# Mutational analysis of a nanobody designed against RsmD

A histidine on a β-strand, with a glutamate and a tyrosine nearby, marks the site examined here on the 16S rRNA (guanine(966)-N(2))-methyltransferase RsmD from a Bacillota bacterium.

Target sequence: MRIITGTAKGHRLKSLKGQQTRPTADRVKEAVFNVLNPVIAGSHFLDLFAGTGNVGIEALSRGAEYAIFIDENPAACQVIKENLEKTRLLDRAEVYRQDARRAIEILSRRGKQFTLIFVDPPYRQGLVEPVLRLIDQNNLLVQAGWIIVESGANEQLPETVGRLSLFRRATYGDTRISYYQLGGVSPLANQRGEDRRMI

Starting nanobody: EVQLAESGGGLVEPGGSLRLSCAASGRGFRIIFMGWGRQAPGKQRELVATINSRGGTFYVDSVKGRFTISRDNAKNTVYLQMNSLKPEDTAVYYCNAIYSADRRGVGQSWGQGTQVTVSS

All structures and effects on binding are computed estimates, presumably reasonable but never measured. Numbering is sequential along each chain and follows no antibody scheme.

Initially, the binder's CDR3 hydrogen-bonds to that histidine, target H44, through S100, while its R103 and R104 form salt bridges with target E65 and E94. CDR1 rests on target T115 and A144, and CDR2 on target A41 and Q181. Each trial mutates the best design so far, called the template.

## 1. G55D

I'd call G55D a predicted winner by a wide margin, and it becomes the template. Neither residue at this CDR2 position touches the target steadily. The pose shifts, however, and binder N96 and Q108 gain hydrogen bonds to target Q143, suggesting an indirect benefit.

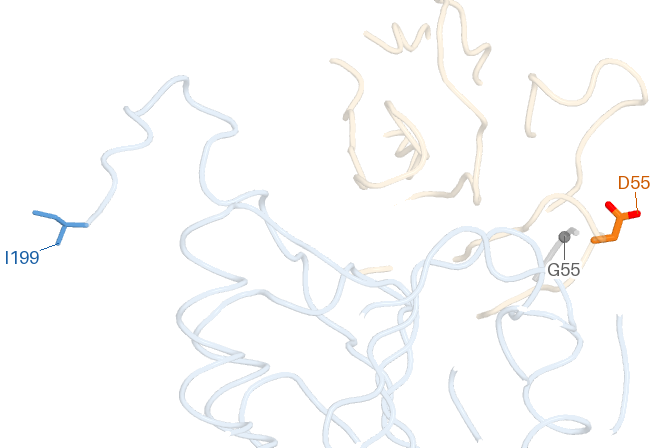
G55D with target I199, showing the old side chain in gray, the new in orange and the target in blue. Dashes in these pictures mark polar contacts in a single prediction; a bond that most other predictions lack is treated as absent in the text.

## 2. R103H/R104V

The modelled interaction of R103H/R104V is far weaker than the template's. No reliable pose emerges, plausibly because removing both CDR3 arginines sacrifices the salt bridges to target E65 and E94 and a hydrogen bond to target Y66.

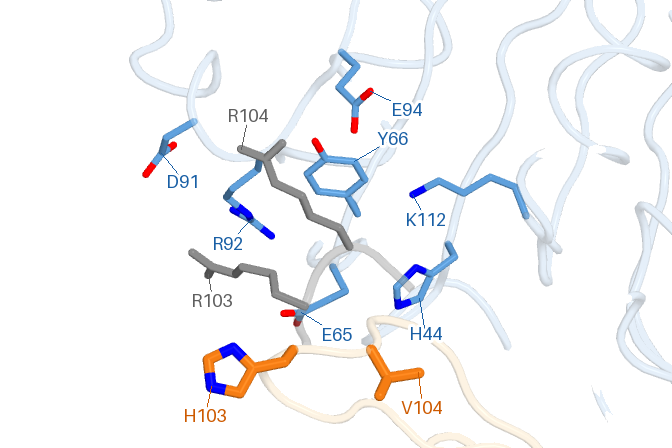
R103H/R104V laid onto the template's pose, with target H44, E65, Y66, D91, R92, E94 and K112.

## 3. F58Q/R103H/Q108S

F58Q/R103H/Q108S is expected to leave the nanobody binding less tightly. Binder H103 still touches target E65 but forms no salt bridge, and CDR2 position 58 moves from target Q181 to W146. In CDR3, the short S108 loses glutamine's hydrogen bonds, including that to target Q143. Any of these changes could contribute.

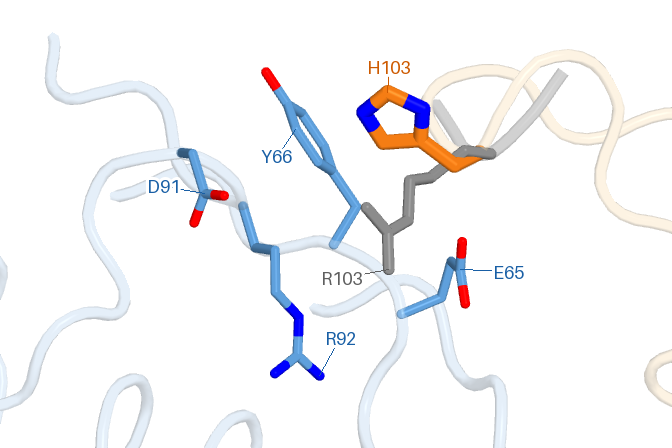
R103H with target E65, Y66, D91 and R92.

## 4. R54L/F58M/R103Y

Computed binding for R54L/F58M/R103Y is much weaker. In CDR2, L54 preserves the contact with target A41, but M58 only grazes target W146 and Q181. Binder Y103 finds no stable partner, so lost aromatic packing at 58 may compound the missing salt bridge.

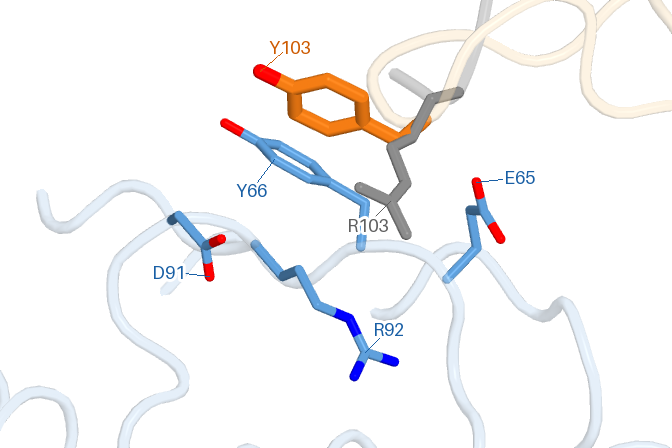
R103Y with target E65, Y66, D91 and R92.

## 5. Q108D

After Q108D, predicted affinity is far lower. The binder's glutamine hydrogen-bonds to target Q143 and the S186 backbone, and lies against target L188. Aspartate, shorter and lacking a side-chain donor, merely brushes Q143. The nanobody shifts and loses packing elsewhere, suggesting that glutamine supports this particular pose.

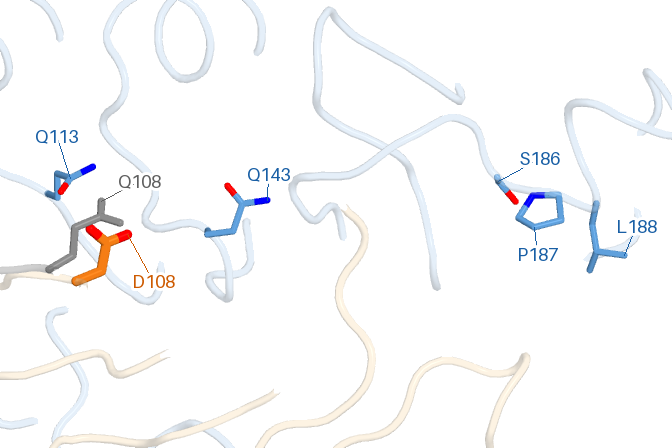
Q108D with target Q113, Q143, S186, P187 and L188.

## 6. G56E/R104I

Introduced into the binder, G56E/R104I severely compromises predicted affinity, leaving no dependable pose. Isoleucine cannot reproduce arginine's polar bonds to target Y66 and E94, while glutamate adds bulk and charge where a CDR2 glycine skims target P38.

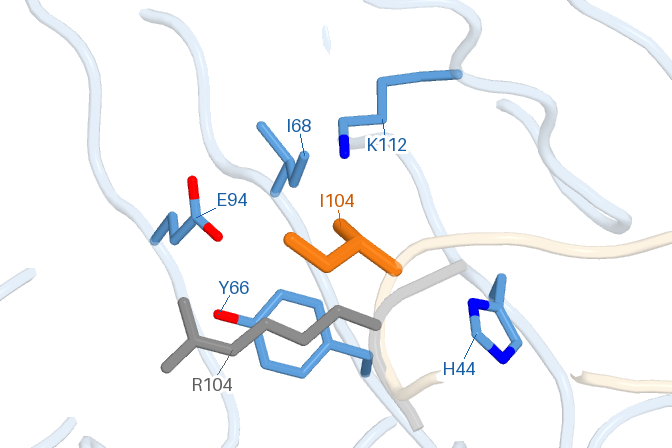
R104I with target H44, Y66, I68, E94 and K112.

## 7. I32E/G107P

I'd call I32E/G107P a heavy loser in the prediction, with its placement unresolved. The CDR1 mutation puts a charge where isoleucine rests on target T115, and proline may restrict the CDR3 backbone near target L188.

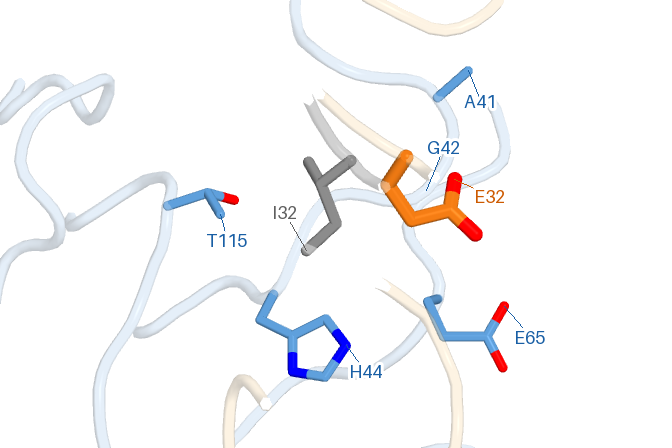
I32E with target A41, G42, H44, E65 and T115.

## 8. I32Q/R54G

The computed interaction of I32Q/R54G loses strength against the template. Binder position 32 leaves target T115 for G42, and binder G54 retains little contact with target A41. Packing gained elsewhere in the shifted pose apparently fails to compensate.

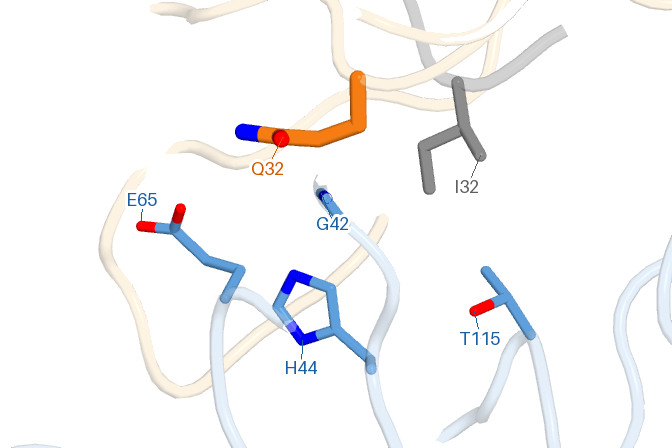
I32Q with target G42, H44, E65 and T115.

## 9. F58N/S100G

F58N/S100G is predicted to loosen binding. The binder trades a phenyl ring against target Q181 for an asparagine that scarcely reaches target W146. Glycine also removes the serine hydrogen bond to target H44, and either loss could matter.

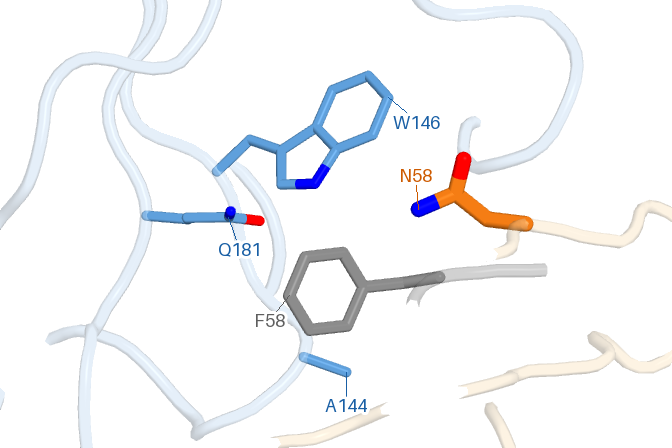
F58N with target A144, W146 and Q181.

## 10. G56V/S100H/G105P

For G56V/S100H/G105P, the computation gives much weaker binding and no trustworthy pose. Histidine may be too large to replace serine beside target H44, and replacing two glycines may deny CDR2 and CDR3 the conformations they need.

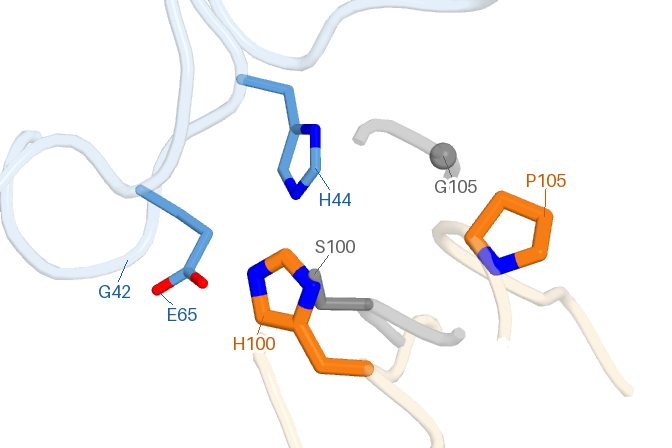
S100H/G105P laid onto the template's pose, with target G42, H44 and E65.

## 11. F33P/S100H/G105P

After F33P/S100H/G105P, expected affinity is far lower, and the pose is again uncertain. The recurring CDR3 pair is suspect, but this variant also removes the CDR1 ring that lies on target V142, so the cause is not isolated.

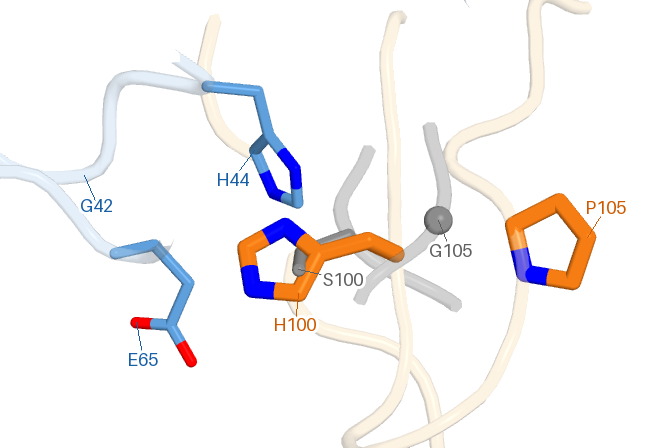
S100H/G105P superimposed on the template's pose, with target G42, H44 and E65.

## 12. F33I/R104E/G107S

Introducing F33I/R104E/G107S greatly reduces modelled affinity. Binder E104 stays on target Y66 and pairs with target K112, but now faces the like charge of target E94. Binder I33 loses the contact with target V142, and binder S107 has no lasting partner. Repulsion and poorer packing may outweigh the new salt bridge.

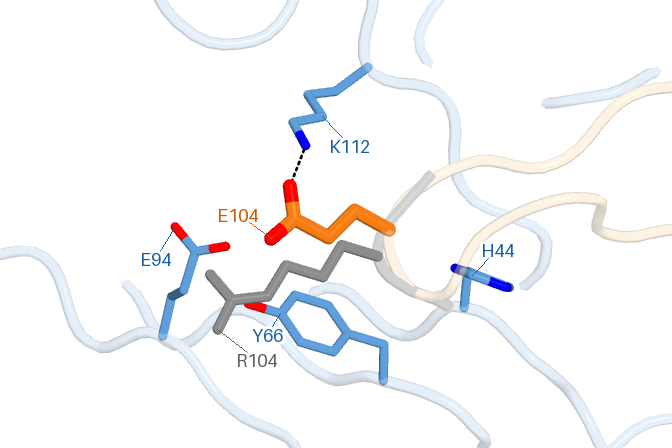
R104E with target H44, Y66, E94 and K112.

## 13. G105I

I'd call G105I a predicted loser. Where the CDR3 glycine hardly meets target H44, isoleucine nestles against target H44, Q113, F114 and V142. Yet the nanobody moves, and its I32, L47 and T50 lose their packing on target T115, Q143 and A144. Accommodating the larger side chain seems to cost this template more than it returns.

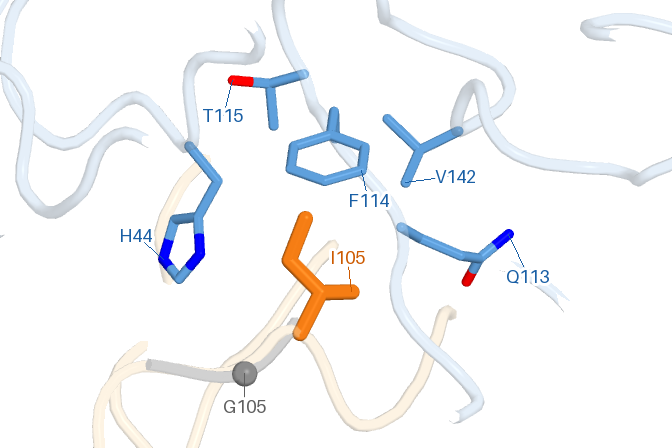
G105I with target H44, Q113, F114, T115 and V142.

## 14. G56I/R103N

The predicted interaction of G56I/R103N falls far below the template's in strength. Neutral asparagine cannot keep the salt bridge to target E65. As with the earlier replacements of binder G56, no convincing pose results, although none tests that glycine alone.

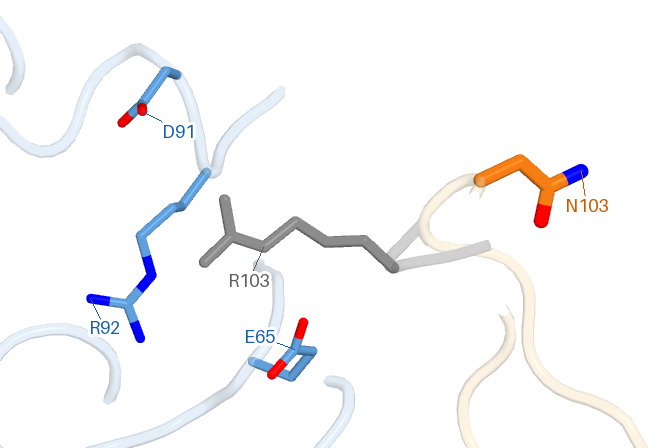
R103N laid onto the template's pose, with target E65, D91 and R92.

## 15. I98V/R103F/G105I

I98V/R103F/G105I is expected to tighten binding, and all three mutations enter the template. Binder F103 lies against target E65 and Y66, giving up a salt bridge but ending the like-charge approach to target R92. Binder I105 makes the same contacts as in trial 13, and the smaller V98 stays on target V142.

In the shifted pose, binder F58 gains target W146 and F167, and binder S100 hydrogen-bonds to target E65. Since G105I alone is unfavorable, its companions may help accommodate it, but their contributions cannot be separated.

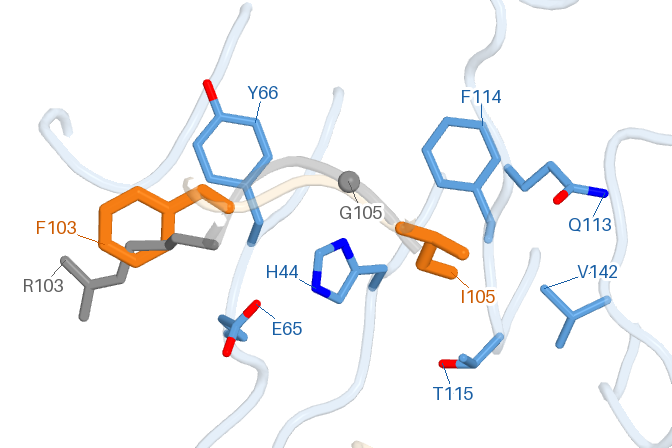
R103F/G105I with target H44, E65, Y66, Q113, F114, T115 and V142.

## 16. D102G/Q108D

Computed binding for D102G/Q108D is tighter, and both mutations are retained. Binder D108 keeps glutamine's contact with target V142 and hydrogen bond to the target Q143 backbone, and adds packing against Q143. CDR3 position 102 has no steady contact before or after, and binder S100 loses its bond to target E65.

The contacts do not fully explain the gain. The contrast with trial 5 may reflect the altered pose, or D102G freeing the loop and offsetting the added charge.

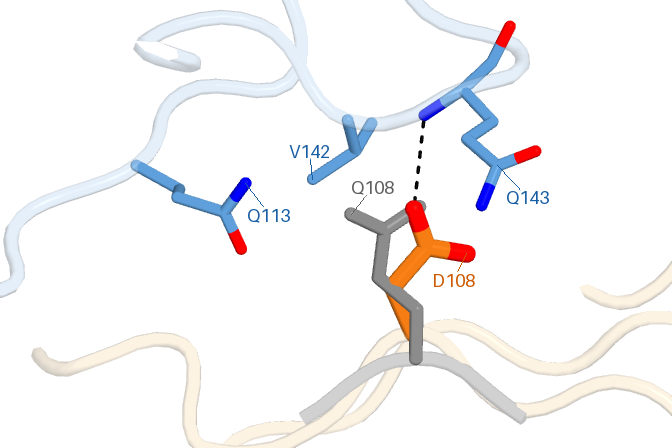
Q108D with target Q113, V142 and Q143.

## The resulting design and the target's preferences

The best design overall is G55D/I98V/D102G/R103F/G105I/Q108D, with a confidently modelled interface and far better predicted binding than the starting nanobody.

Final sequence: EVQLAESGGGLVEPGGSLRLSCAASGRGFRIIFMGWGRQAPGKQRELVATINSRDGTFYVDSVKGRFTISRDNAKNTVYLQMNSLKPEDTAVYYCNAVYSAGFRIVGDSWGQGTQVTVSS

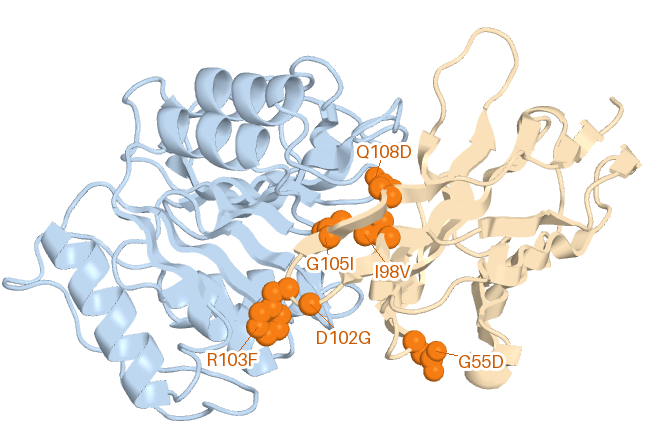
The final complex, with the target pale blue, the binder pale orange and side chains that differ from the start as orange spheres.

The predictions favor a largely hydrophobic binding face. Binder I32, F33, V98 and I105 cover the target patch around H44, T115 and V142. Aromatic rings extend it, with binder F58 on target W146, F167 and Q181, and binder F103 on target E65 and Y66.

Polar groups complete the interface. Binder R30 pairs with target E65, binder R104 donates hydrogen bonds to the target backbone at R110 and G111, and binder D108 and W110 hydrogen-bond to target Q143. Aspartate at binder position 55 is favored, apparently indirectly.

The predictions discourage replacing binder G56, S100 or R104, putting prolines in the loops, placing polar residues at 32, or removing the rings at 33 and 58, although this evidence comes from combined mutations. Binder I105 and D108 are favored only in company: each weakens predicted binding when introduced alone, so each is best transferred together with the other CDR3 changes.